Antibody variants against an F5/8 type C domain-containing protein from Nitrosopumilus sp.

Target sequence: MENNDHGSEINWVEVIKKEARGYNDIDLGEVQHIDKESITTQKGNINKDRFYIPKKFVQRFDGNTLWFTLTSEDLNLYKIDKDR

Starting Fv, numbered sequentially along each chain: VH: EVQLVESGGGLVQPGGSLRLSCAASGFTLSSYFMHWVRQAPGKGLEWVAYINTFNGGTSYADSVKGRFTISADTSKNTAYLQMNSLRAEDTAVYYCARTLGSITSDLAFLYWGQGTLVTVSS VL: DIQMTQSPSSLSASVGDRVTITCRASQSVRKFLAWYQQKPGKAPKLLIYSASKLQSGVPSRFSGSGSGTDFTLTISSLQPEDFATYYCQQDFGPTYTFGQGTKVEIK

All structures and outcomes here were computed, and none was checked by experiment.

Heavy L107R was predicted to be a large setback. The leucine, in CDR-H3, had rested against target Q59 and R60, and the variant yielded no reliable pose. A longer, positively charged side chain was probably unwelcome so near R60.

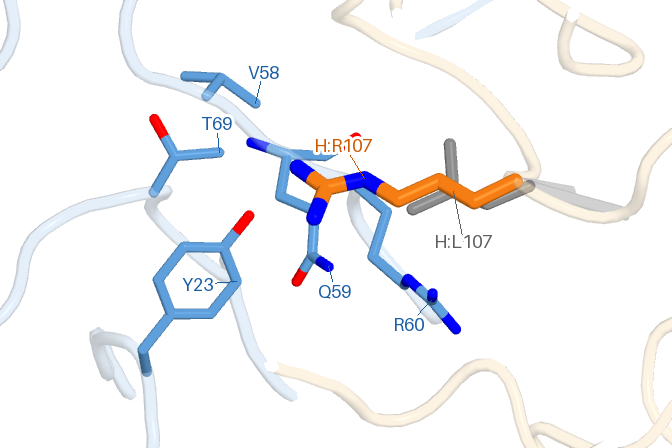
Heavy L107R on the earlier pose near target Q59 and R60, with the old side chain gray, the new one orange and the target blue. Here and below, any dashes link polar atoms that lie close in one sampled model; only those that persist from model to model count as bonds in the text.

The predicted affinity of heavy F33Y + heavy N55L + light Y96S came out behind the incumbent's. Heavy F33 had leaned on target Q59 and light Y96 had hydrogen-bonded to it, while heavy N55 grazed target F57. The new pose was uncertain, but disturbing both of these Q59 partners together may have been costly.

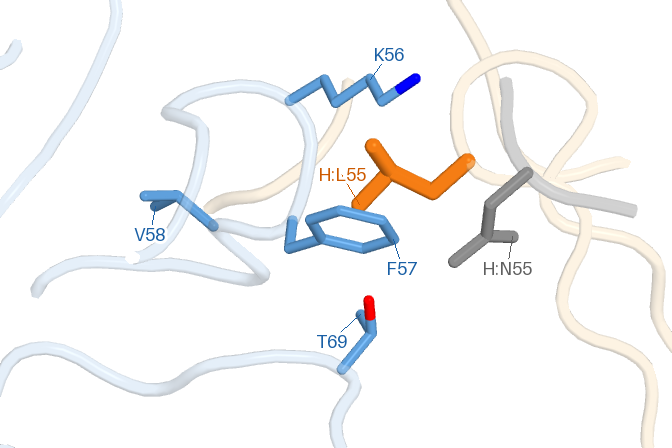
Heavy N55L on the earlier pose near target K56, F57 and V58.

For heavy N55L + heavy L100I + light T95L, modelled binding was higher, and this became the incumbent. In CDR-H2, L55 settled against target V58, a plausible hydrophobic gain, while the other edited positions made no consistent contact before or after. The pose shifted: heavy S105 gained a backbone hydrogen bond to target R60 and contact with D62, and heavy Y50 lost its bond to target Y23. No edit could be credited individually.

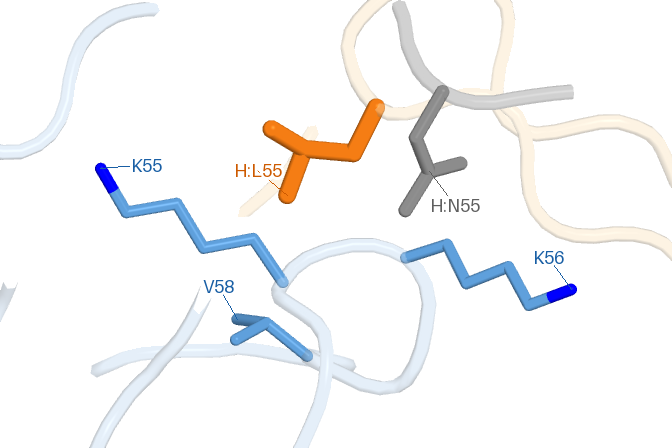
Heavy N55L near target K55, K56 and V58, with the old binder laid onto the new pose.

Heavy F54Y + light G93P + light Y96S was a predicted setback. Heavy Y54 reached target E9, and light P93 met Q59 and W67. However, light S96 gave up the hydrogen bond to Q59, light F92 lost its backbone bond to the same residue, and heavy S105 let go of R60 and D62. The added packing apparently did not repay those losses.

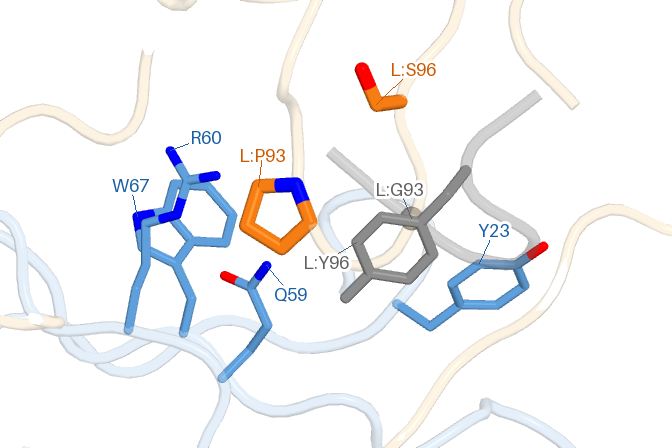
Light G93P and Y96S among target Y23, Q59, R60 and W67.

Heavy S30E + heavy Y50Q + light F32G came out far behind the incumbent in predicted affinity, without a dependable pose. The heavy positions had contributed little contact, but light F32, in CDR-L1, had lain against target R60 and W67. Glycine removed a ring suited to both arginine and tryptophan, making it the likeliest culprit.

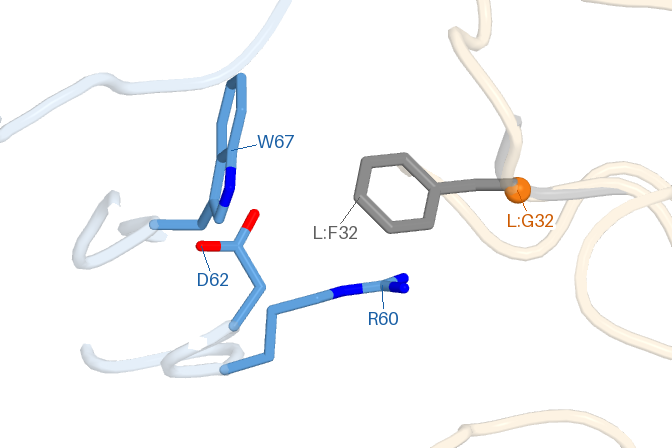
Light F32G on the earlier pose near target R60, D62 and W67.

For heavy Y50R + heavy F54Y + light F32P, expected binding was much lower, and the model could not place the antibody with confidence. Proline again took away the ring beside target R60 and W67. Heavy F54 had lacked a stable contact, while arginine at heavy 50 introduced a charge where tyrosine had brushed target Y23 and T69.

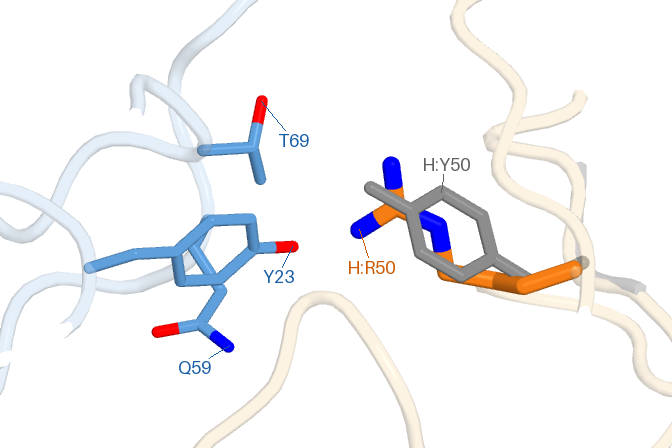
Heavy Y50R on the earlier pose near target Y23, Q59 and T69.

Light D91Y was a predicted improvement and took over as incumbent. This CDR-L3 position lost its salt bridge with target R60 but kept its backbone hydrogen bond. The pose shifted, bringing heavy S102 against target S8 and heavy T104 against I10, with a hydrogen bond from T104 to the G7 backbone. Heavy I103 left I10, and heavy S105 left R60 and D62. The salt bridge was evidently dispensable, and I suspect the benefit came from reseating CDR-H3.

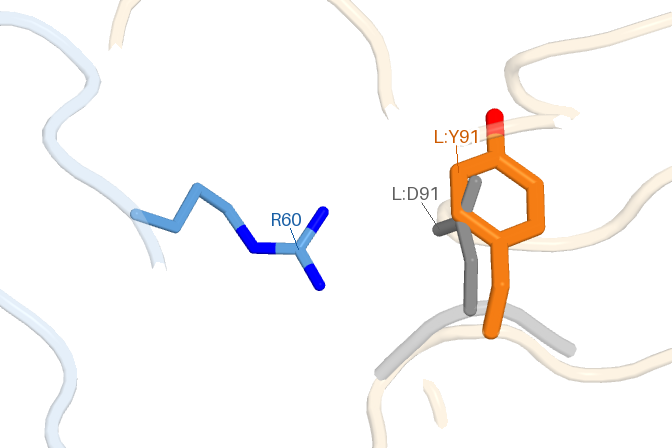
Light D91Y beside target R60.

The computed affinity of heavy F33L + heavy G56R + light R30F fell far behind, with no trustworthy pose. Light R30 had formed a salt bridge with target D25 and lain against W67, although close to the like-charged R21. Phenylalanine could not keep that bridge. Heavy L33 also removed a ring from target Q59, and heavy R56 put a positive charge near target K56, so there were several suspects.

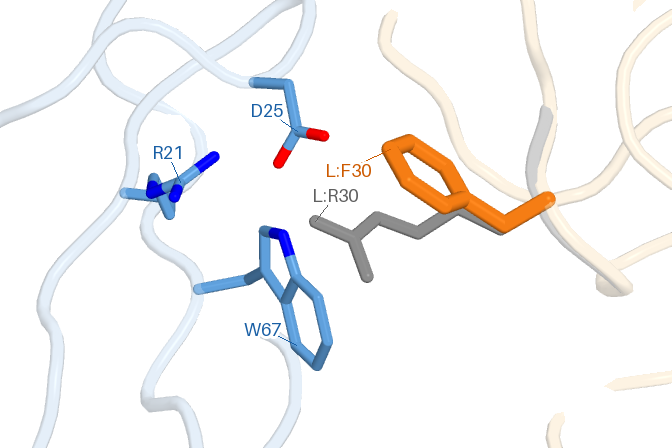
Light R30F on the earlier pose near target R21, D25 and W67.

For heavy S31Q + heavy I100Y + light R30E, predicted binding was much lower and the pose unresolved. Glutamate might have suited target R21, but it would also have faced the acidic D25. Both heavy edits added bulk near target H6, which I100 had contacted and S31 had skimmed.

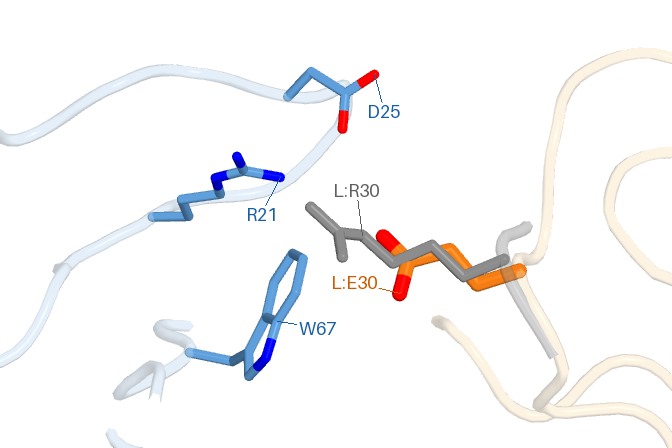
Light R30E with target R21, D25 and W67.

Heavy S102L + heavy I103D + light F32W was a large setback in the model, leaving no credible pose. Heavy I103 had nestled against target V58, Q59 and R60, its backbone bonded to that of F61, and aspartate probably suited such close packing poorly. The other edits enlarged side chains already touching the target, at S8 for heavy 102 and at R60 and W67 for light 32.

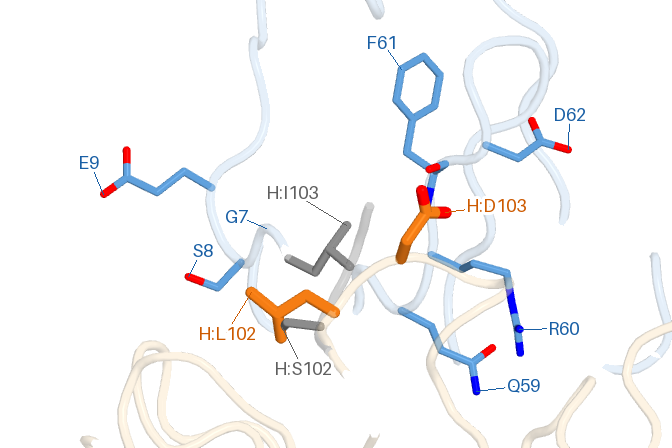
Heavy I103D and S102L on the earlier pose near target G7, S8, Q59, R60 and F61.

Heavy S30Y + heavy F54L + heavy S105L trailed the incumbent badly in predicted affinity. In the incumbent, F54 lay against target E9 and S105 against H6, while S30 had no lasting contact. Losing the ring or crowding H6 could have mattered, but without a reliable pose the cause stayed open.

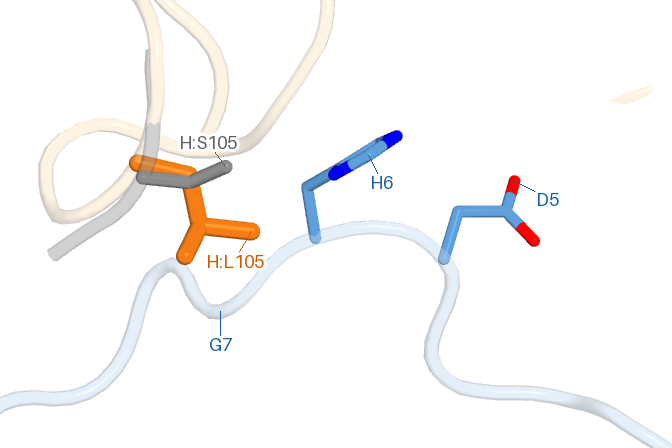
Heavy S105L on the earlier pose near target D5, H6 and G7.

For heavy L55R + light R30S + light F92L, modelled binding was far lower, and no pose was convincing. The variant put a charge in place of the leucine on target V58 and removed the salt bridge to D25. It also shrank light F92, which had covered target D25 and W67 while its backbone bonded to Q59 and R60. Both light edits presumably thinned the packing around W67.

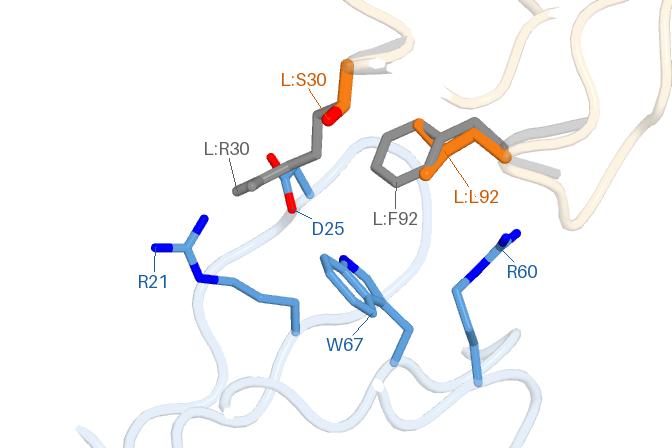
Light F92L and R30S on the earlier pose near target R21, D25, R60 and W67.

Heavy S102G + light R30N + light Y96L was predicted to be a neutral change, so the incumbent stayed. Light N30 only grazed target D25 and W67, light L96 lost the bond to Q59, and heavy G102 just skimmed G7 and S8. Heavy I103 traded target V58 and R60 for I10. Neither the D25 salt bridge nor the Y96 bond seemed essential here, though relief of the repulsion with R21 may have offset their loss.

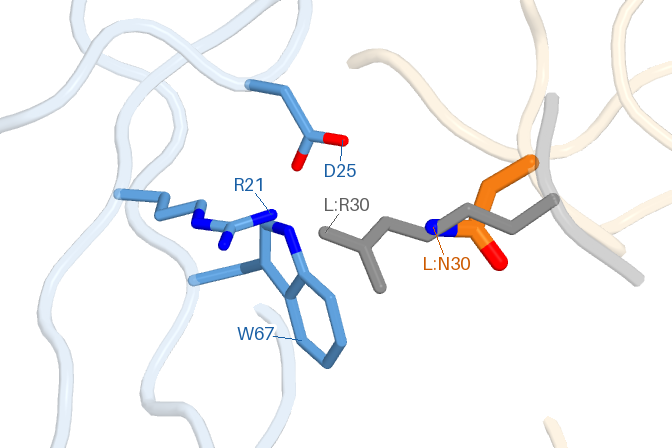
Light R30N with target R21, D25 and W67.

The expected affinity of heavy Y50R + heavy R98D + light L95G came out far behind, with the pose undetermined. Heavy Y50 had only brushed target T69 and light L95 target Y23, and heavy R98 made no regular contact, so the contacts explained little. Reversing a charge at the base of CDR-H3 may have unsettled the loop itself.

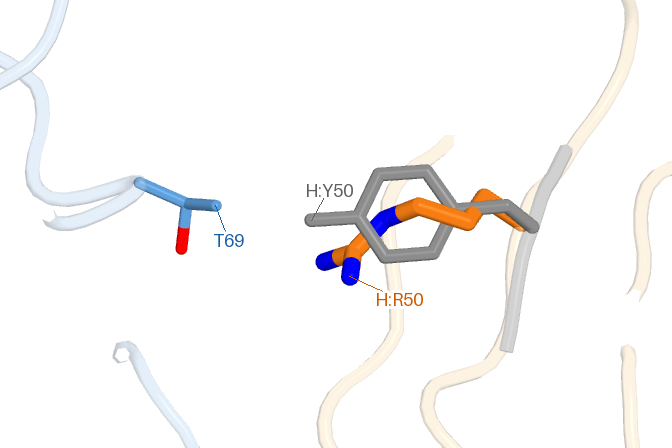
Heavy Y50R on the earlier pose near target T69.

For heavy S31G + heavy N52L + light P94N, predicted binding dropped sharply and the placement was unreliable. The heavy residues had been marginal, S31 near target H6 and S8, and N52 near V58. Light P94 had sat against target Y23 and T69, so asparagine may have cost both nonpolar contact and rigidity in CDR-L3.

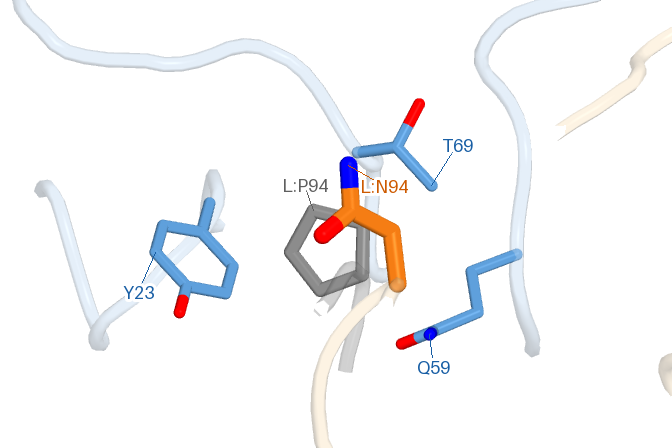
Light P94N with target Y23, Q59 and T69.

Heavy I100V + light F32E + light G93V was a large computed setback, with no firm pose. Valine shortened the side chain touching target H6 and put a branched one at light 93, close to target Y23 and Q59. Glutamate might have paired with target R60, but could hardly replace the ring against W67.

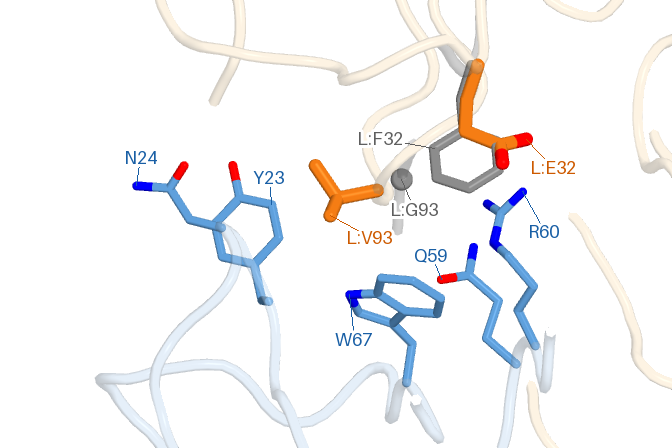
Light G93V and F32E on the earlier pose near target Y23, Q59, R60 and W67.

Heavy T58K + heavy I100A + heavy L107G finished far behind in predicted affinity, and its pose could not be trusted. T58 had no persistent contact, I100 had touched target H6, and L107 by now only grazed Q59 and R60. Trimming these hydrophobic CDR-H3 residues may have removed support for the loop as well as contact.

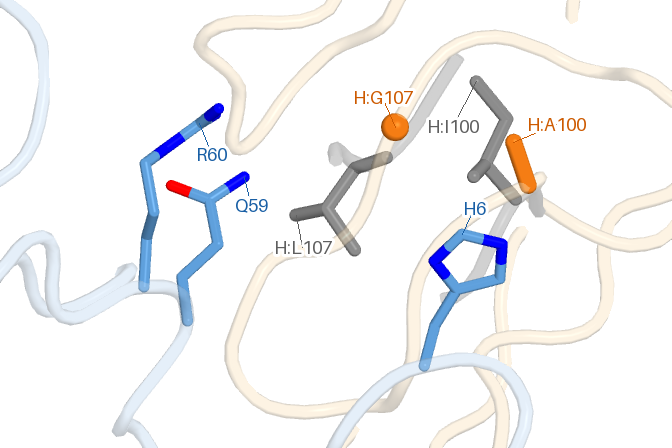
Heavy I100A and L107G on the earlier pose near target H6, Q59 and R60.

For heavy S102G + light G93A + light Y96S, predicted binding was higher, and the variant became the incumbent. Heavy G102 exchanged the serine's contact with target S8 for a backbone-to-backbone hydrogen bond with H6, and light A93 rested on Y23. Light S96 lost the bond to Q59, but light P94 now touched that residue, and heavy I103 gained I10 while leaving R60. Since S102G and Y96S had each appeared in variants that brought no gain, their value probably depended on the accompanying edits.

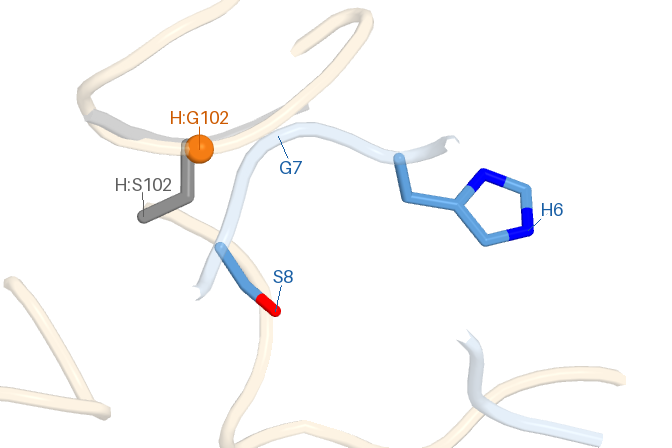
Heavy S102G beside target H6, G7 and S8.

That variant was the best overall, predicted to bind far better than the start, with moderate confidence in its interface. It carried heavy N55L + L100I + S102G and light D91Y + G93A + T95L + Y96S.

Final sequence: VH: EVQLVESGGGLVQPGGSLRLSCAASGFTLSSYFMHWVRQAPGKGLEWVAYINTFLGGTSYADSVKGRFTISADTSKNTAYLQMNSLRAEDTAVYYCARTIGGITSDLAFLYWGQGTLVTVSS VL: DIQMTQSPSSLSASVGDRVTITCRASQSVRKFLAWYQQKPGKAPKLLIYSASKLQSGVPSRFSGSGSGTDFTLTISSLQPEDFATYYCQQYFAPLSTFGQGTKVEIK

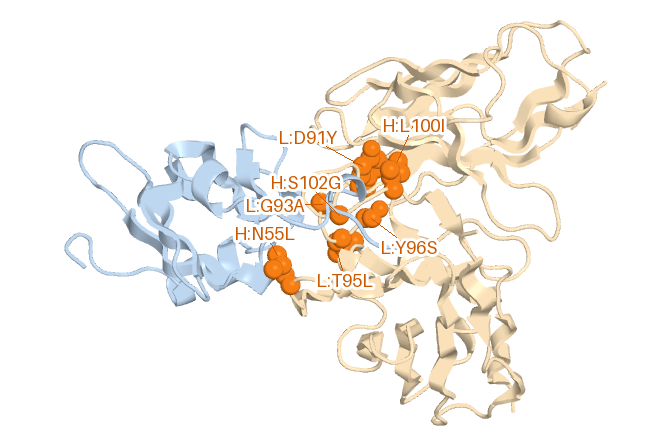
The final complex, with the target pale blue, the binder pale orange and the changed side chains as orange spheres.

Taken together, the predictions favored close packing and backbone hydrogen bonds. Along target H6 to I10, they favored glycine at heavy 102, isoleucine at 103 and threonine at 104, all bonding to the target backbone. Around target V58 to R60, they favored hydrophobic side chains at heavy F33, L55 and L107, with heavy F54 reaching E9. On the light chain, the preferred arrangement put aromatic F32 and F92 against target W67, compact A93 and P94 against Y23, and tyrosine instead of aspartate at 91, its backbone bonded to R60. Light R30 kept its bridge to target D25, although asparagine was tolerated in one combination.

The clearest thing to avoid was arginine at heavy 107. The predictions also disfavored every variant that replaced light F32, heavy F33 or heavy Y50, shrank heavy I100, or put a charge at heavy 55 or 103, but those edits always came with others, so their individual costs remained uncertain.